User: The target is a carrier domain-containing protein from Kitasatospora: MNDPETRESVRAAWTAVLKAEPTSEEDNFFTAGGDSLGVVDLMERVEAALGIEFPLEAVFLDGRFGTVVAECSTRRAAASAGRS
The starting binder is a nanobody, numbered sequentially along its chain: QVQLQESGGGLVQAGGSLRLSCAASGRTDNILAMGWFRQAPGKEREFVAAILWRGGRTKYVDSVKGRFTISRDNSKNTVYLEMNSLKPEDTAVYYCGALVLEEGDSGEPEVYTYWGQGTQVTVSS

Folding the sequences together gives this model.
């Protein structure tokens, strides 16, 4: 997925919540120090930045930075396509 | 390290209600989230609902919003799915899942997903 605007928005939110930059696509939000309240904070920041519904199921199934970015990009593309 | 036991499935008429329960046992100190997925015959497993363990934020698939409610018992490691206004398309095996933070083989934190055995929900027209 090559969507640099979405990636940057997720990276910024992730960094704001965890107080640390993601080090790779494989970083898991929870093993990087996040908790359930941190996921709520991440969700709210990403939704505000991108105007999408945050893909909580991606965190549940995987939780990796790259996966969250990819799923956010998919939802952002779907939201744009649905506008008239 | 975590065992999930589901209950509450069954056969109901369209428009009816069921309440599913899932109790987690074992090494449950660091449950991060629990949720429900479902799989109808010939289809892939579909996300239904999830709840974050701290903070209590919930998420639902669009097709169940307003009809299903996920909740948890704050004093237990138990999640519930209250299903109302059931439709034949809700027919599926419902699986409980739990996302758990555990210490891995090398002492590093790792995240594991545990699944229950599933409980059948059948909605007849």
């Amino acid at each position: 997925m090559n969507d640099p605007e979405t990636r940057e928005s997720v990276r910024a939110a992730w960094t704001a919540v965890l107080k640390a930059e993601p080090t790779s696509e494989e970083d898991n939000f929870f093993t990087a120090g996040g908790d359930s309240l941190g996921v709520v904070d991440l969700m709210e920041r990403v939704e505000a930045a991108l105007g999408i519904e945050f893909p909580l199921e991606a965190v549940f199934l995987d939780g990796r930075f790259g996966t969250v970015v990819a799923e956010c990009s998919t939802r952002r593309a779907a939201a744009s396509a649905g506008r008239s | 390290q975590v065992q999930l036991q589901e209950s509450g499935g069954g056969l109901v008429q369209a428009g009816g209600s069921l309440r599913l329960s899932c109790a987690a046992s074992g090494r449950t100190d660091n449950i991060l989230a629990m949720g429900w997925f479902r799989q109808a015959p010939g289809k892939e497993r579909e996300f239904v609902a999830a709840i974050l363990w701290r903070g209590g934020r919930t998420k639902y698939v669009d097709s169940v919003k307003g009809r299903f409610t996920i909740s948890r018992d704050n004093s237990k490691n138990t999640v519930y799915l209250e299903m109302n206004s059931l439709k034949p398309e809700d027919t599926a095996v419902y699986y409980c899942g739990a996302l758990v933070l555990e210490e891995g083989d090398s002492g590093e934190p790792e995240v594991y997903t545990y699944w229950g055995q599933g409980t059948q929900v059948t909605v007849s027209s």
Where do they meet?

Advisor: The site is mostly helical, with a hydrophobic patch formed by the target's Phe30, Leu56, Phe60 and Leu61. All three binder CDRs and several framework residues make contact. Every structure and binding effect here is computed; none is measured.

User: What does tyrosine in place of the binder's Lys59 do?

Advisor: Predicted affinity is about unchanged. This CDR2 position loses a hydrogen bond to the target's Phe54 backbone, keeps touching Leu56 and gains Met43, perhaps an even trade. Lysine stays.

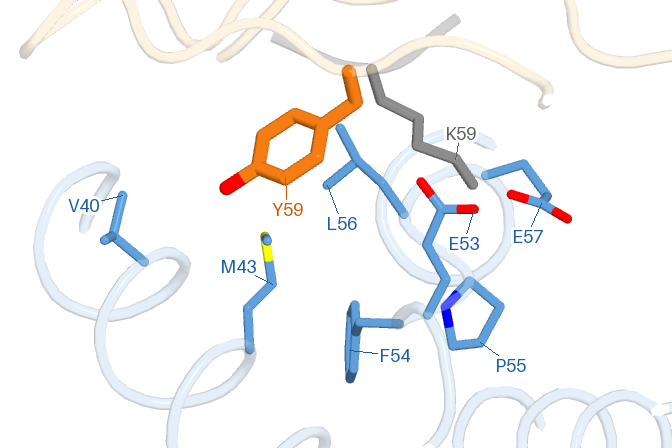
Tyrosine (orange) replaces Lys59 (gray) near target Met43, Phe54 and Leu56 (blue). Each close-up shows one of several predicted models, with close polar atoms joined by dashes; some don't hold up in repeat predictions, and the text doesn't count them.

User: And leucine in place of Arg57, also in CDR2?

Advisor: Predicted binding is similar, so arginine stays. Leucine keeps the contact with target Met43 and adds Val40, while binder Thr113 gains a hydrogen bond to the target's Leu61 backbone, all without evident benefit.

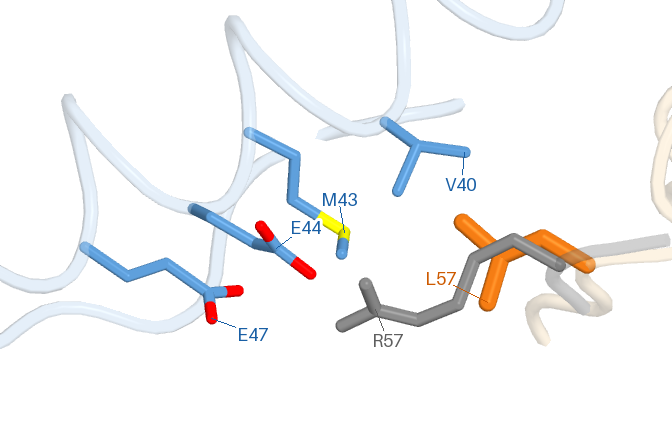
Leucine replaces Arg57 near target Val40 and Met43.

User: Proline in place of Gly97, in CDR3?

Advisor: The mutant is expected to bind about as well. Proline rests against target Phe60, which glycine only grazes, but the starting design remains the running best.

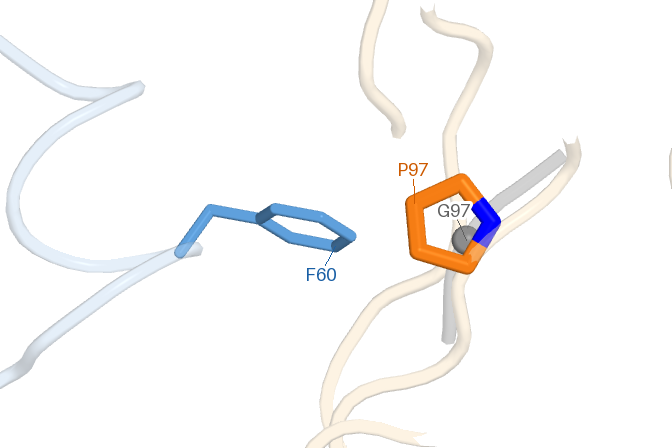
Proline replaces Gly97 near target Phe60.

User: Threonine in place of Gly35, in CDR1?

Advisor: Predicted affinity decreases. Glycine lies at the edge of target Phe60, and with threonine the binder cannot be placed reliably. There may be little room for a side chain here.

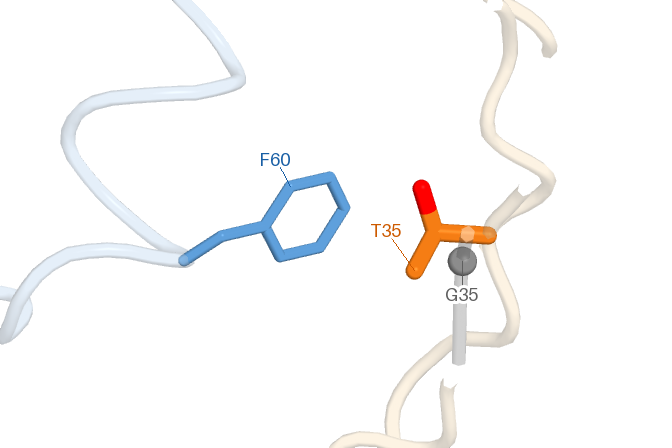
Threonine replaces Gly35 near target Phe60.

User: Leucine in place of Ala33, in CDR1?

Advisor: Predicted binding is stronger, and this mutant becomes the running best. Both residues touch target Phe60, but the larger leucine probably fills the space beside the ring better, even though binder Leu99 loses its contact there.

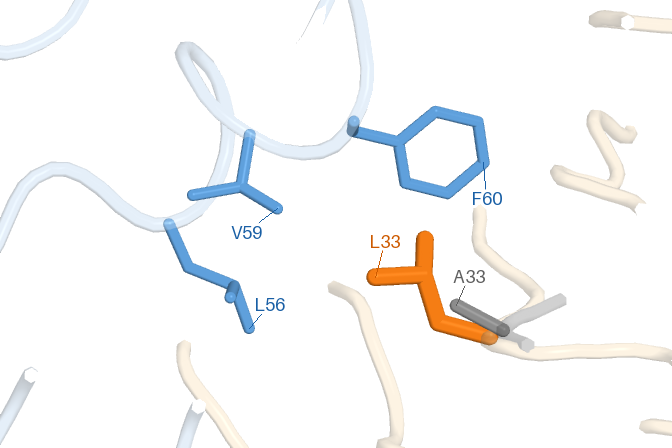
Leucine replaces Ala33 near target Leu56, Val59 and Phe60.

User: What about asparagine in place of that Leu33?

Advisor: Predicted affinity decreases sharply, so leucine stays. Its packing against target Phe60 gives way to an uncertain binding arrangement. Asparagine is similar in size but polar, suggesting that this spot needs hydrophobic character.

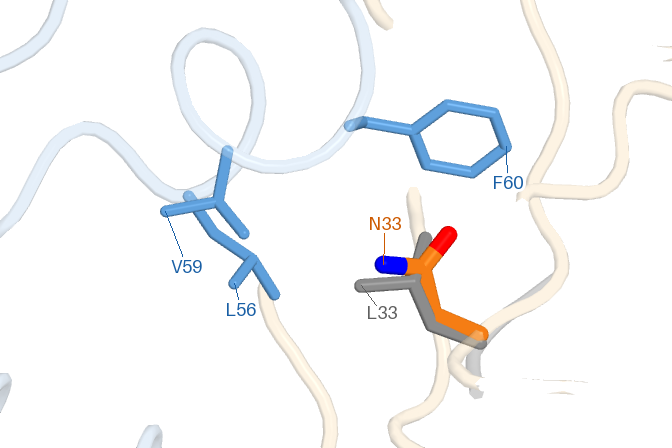
Asparagine replaces Leu33, overlaid on the earlier pose near target Leu56 and Phe60.

User: Alanine in place of Gly97?

Advisor: Predicted affinity holds level. The added methyl meets target Phe60, and binder Leu99 regains contact with that ring, but the substitution is not carried forward.

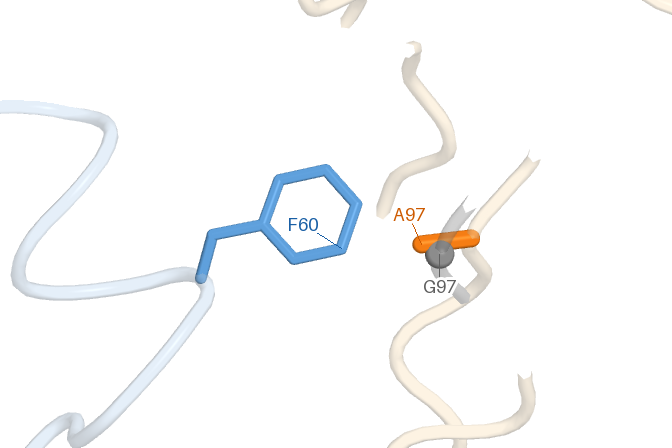
Alanine replaces Gly97 near target Phe60.

User: Tryptophan in place of Gly97?

Advisor: This mutant is far less likely to bind, by the model, and has no dependable placement. Where glycine just brushes target Phe60, alanine and proline fit, but an indole is probably too large.

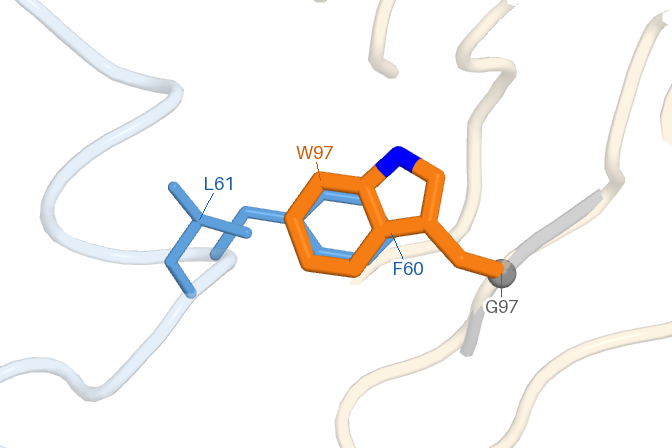
Tryptophan replaces Gly97, overlaid on the earlier pose near target Phe60 and Leu61.

User: Asparagine in place of Arg54, in CDR2?

Advisor: Predicted binding hardly changes. Either side chain lies against target Leu37, so the positive charge seems dispensable. The running best keeps arginine.

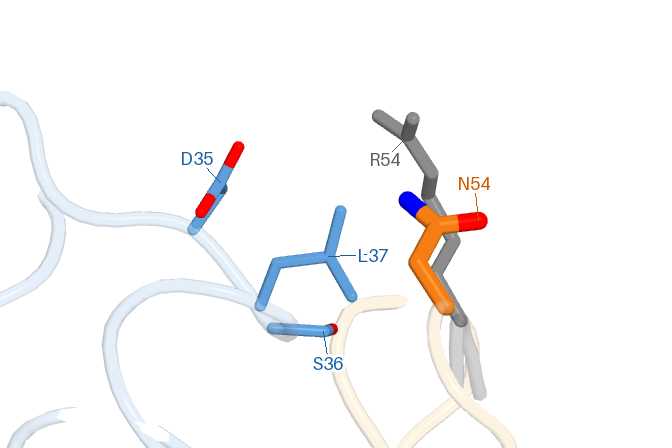
Asparagine replaces Arg54 near target Asp35, Ser36 and Leu37.

User: Tyrosine in place of Gly35?

Advisor: That is predicted to destabilize the complex greatly. Glycine's glancing contact with target Phe60 gives way to no trustworthy arrangement. Tyrosine costs more than threonine did, consistent with a cramped position.

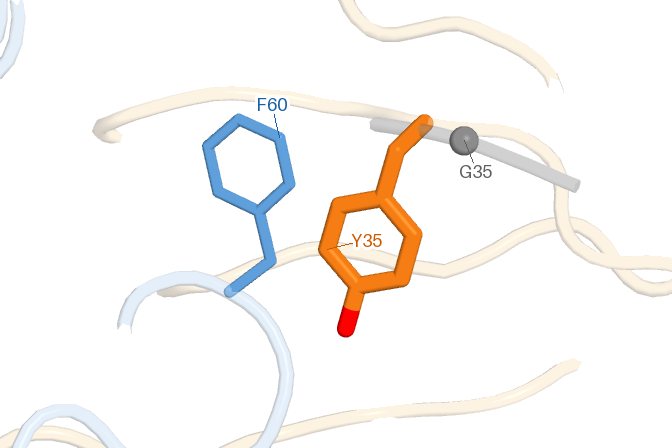
Tyrosine replaces Gly35 near target Phe60.

User: Phenylalanine in place of Leu32, in CDR1?

Advisor: The mutant is expected to be a weaker binder. Phenylalanine still touches target Phe30 and adds Asp35, but the backbone hydrogen bond to Ser36 disappears, which may outweigh the extra packing.

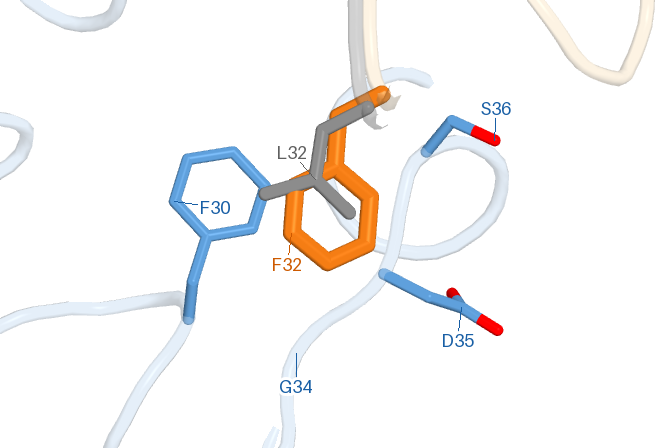
Phenylalanine replaces Leu32 near target Phe30, Asp35 and Ser36.

User: Tyrosine in place of Gly97?

Advisor: Predicted binding is much weaker. The binder has no well-defined position, as with tryptophan, again suggesting that an aromatic ring overfills the space between glycine and target Phe60.

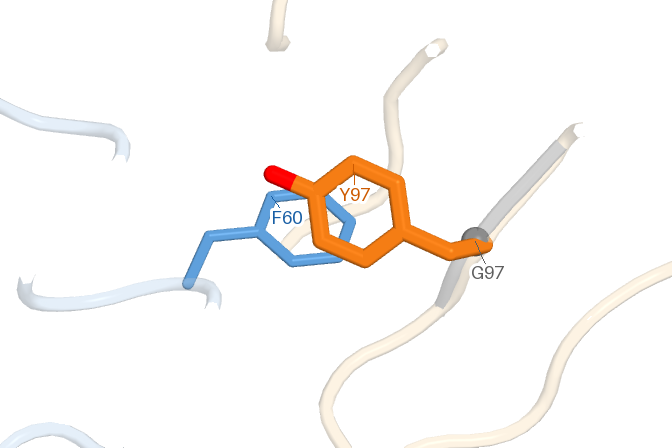
Tyrosine replaces Gly97, overlaid on the earlier pose near target Phe60.

User: Phenylalanine in place of Val111, in CDR3?

Advisor: Predicted affinity decreases steeply. Valine sits against target Phe30, and a bulkier ring may crowd that contact, though the mutant's structure is too uncertain to tell.

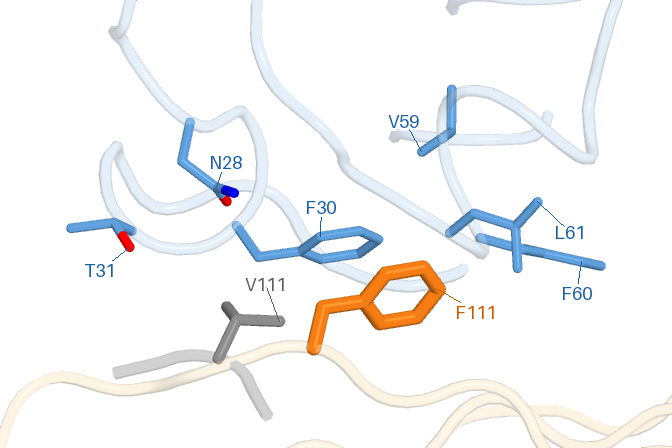
Phenylalanine replaces Val111 near target Phe30, Thr31 and Phe60.

User: Isoleucine in place of Arg54?

Advisor: The complex is predicted to be about as stable, and arginine stays. Isoleucine keeps target Leu37 and also touches Ser36. Together with asparagine, this suggests a tolerant position.

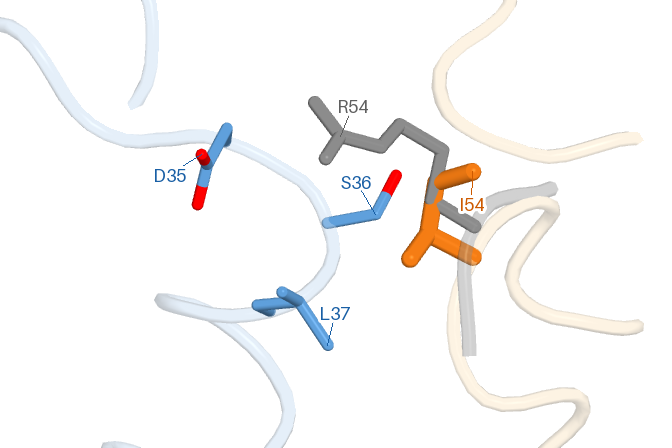
Isoleucine replaces Arg54 near target Ser36 and Leu37.

User: Leucine in place of Glu110, in CDR3?

Advisor: There is little change in predicted affinity. Both residues only skim target Thr31, which may be why the lost charge matters little. Glutamate stays.

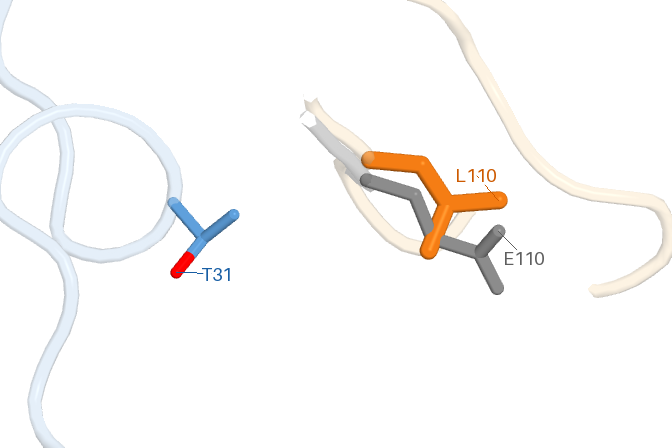
Leucine replaces Glu110 near target Thr31.

User: Tyrosine in place of Met34, in CDR1?

Advisor: Predicted binding is weaker. Neither residue has much contact with target Phe60, so the effect may be indirect. Binder Leu99 gains contact with that ring, but binder Ala50 loses it, and binder Phe37 parts from target Leu61.

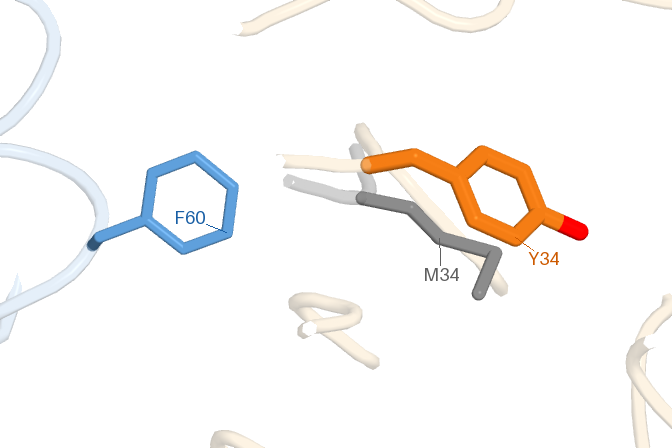
Tyrosine replaces Met34 near target Phe60.

User: Glutamate in place of Leu32?

Advisor: Predicted affinity increases greatly, and Glu32 joins Leu33 in the running best. Glutamate keeps target Phe30, adds Asp35, and hydrogen bonds to both the backbone and side chain of Ser36, where leucine offered only a backbone bond. Binder Leu33 now reaches target Leu56, while binder Leu52 touches target Ser36 and binder Arg54 forms a backbone hydrogen bond with it. Carboxylates suit the exposed amides at a helix's start, which may explain the gain despite the target's acidic Asp35.

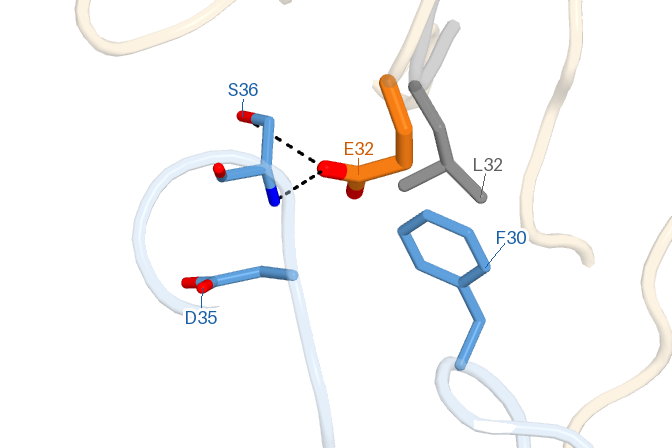
Glutamate replaces Leu32 near target Phe30, Asp35 and Ser36.

User: Isoleucine in place of Thr113, in CDR3?

Advisor: This substitution is predicted to stabilize the complex and enters the running best. Threonine touches target Phe60 and hydrogen bonds to its backbone. Isoleucine gives up that bond but covers both Phe60 and Leu61, so hydrophobic packing appears to be worth more here.

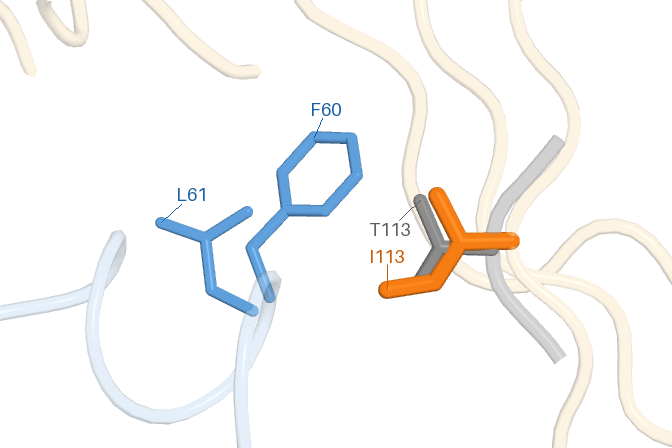
Isoleucine replaces Thr113 near target Phe60 and Leu61.

User: Serine in place of Glu108, in CDR3?

Advisor: Predicted binding is essentially the same. Neither residue makes lasting contact with the target, and glutamate stays.

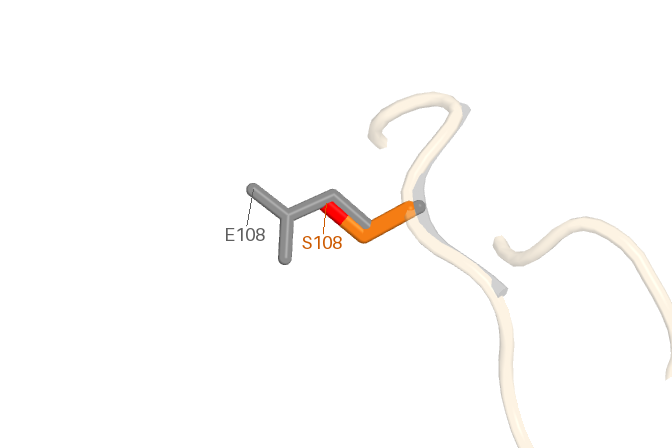
Serine replaces Glu108, with no target residue close enough to draw.

User: Which design is best overall?

Advisor: The one carrying Glu32, Leu33 and Ile113. Its interface is confidently modelled, and it is expected to be a much stronger binder than the starting design: QVQLQESGGGLVQAGGSLRLSCAASGRTDNIELMGWFRQAPGKEREFVAAILWRGGRTKYVDSVKGRFTISRDNSKNTVYLEMNSLKPEDTAVYYCGALVLEEGDSGEPEVYIYWGQGTQVTVSS

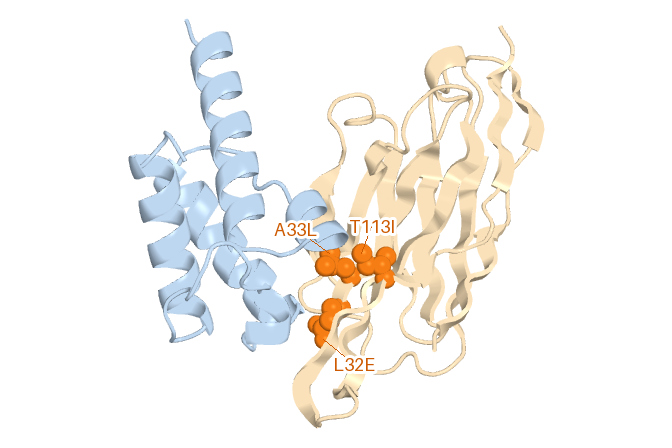
The final complex shows the target in pale blue, the binder in pale orange and the substituted side chains as orange spheres.

User: What does this target want from a binder?

Advisor: The predictions favor close hydrophobic cover of the target's Phe30, Leu56, Phe60 and Leu61. Medium-sized aliphatic side chains at binder positions 33 and 113 supply it, supported by Phe37, Leu99, Val111 and Trp115. Beside that patch, they favor glutamate at binder position 32, accepting hydrogen bonds from target Ser36.

They disfavor extra bulk where the fit seems tight. On the binder, that means keeping glycine at 35 and a small residue at 97, and avoiding phenylalanine at 32 or 111 and tyrosine at 34. Polar asparagine at 33 is also disfavored. Binder positions 54, 57, 59, 108 and 110 tolerate the substitutions tried, with no clear gain in predicted affinity.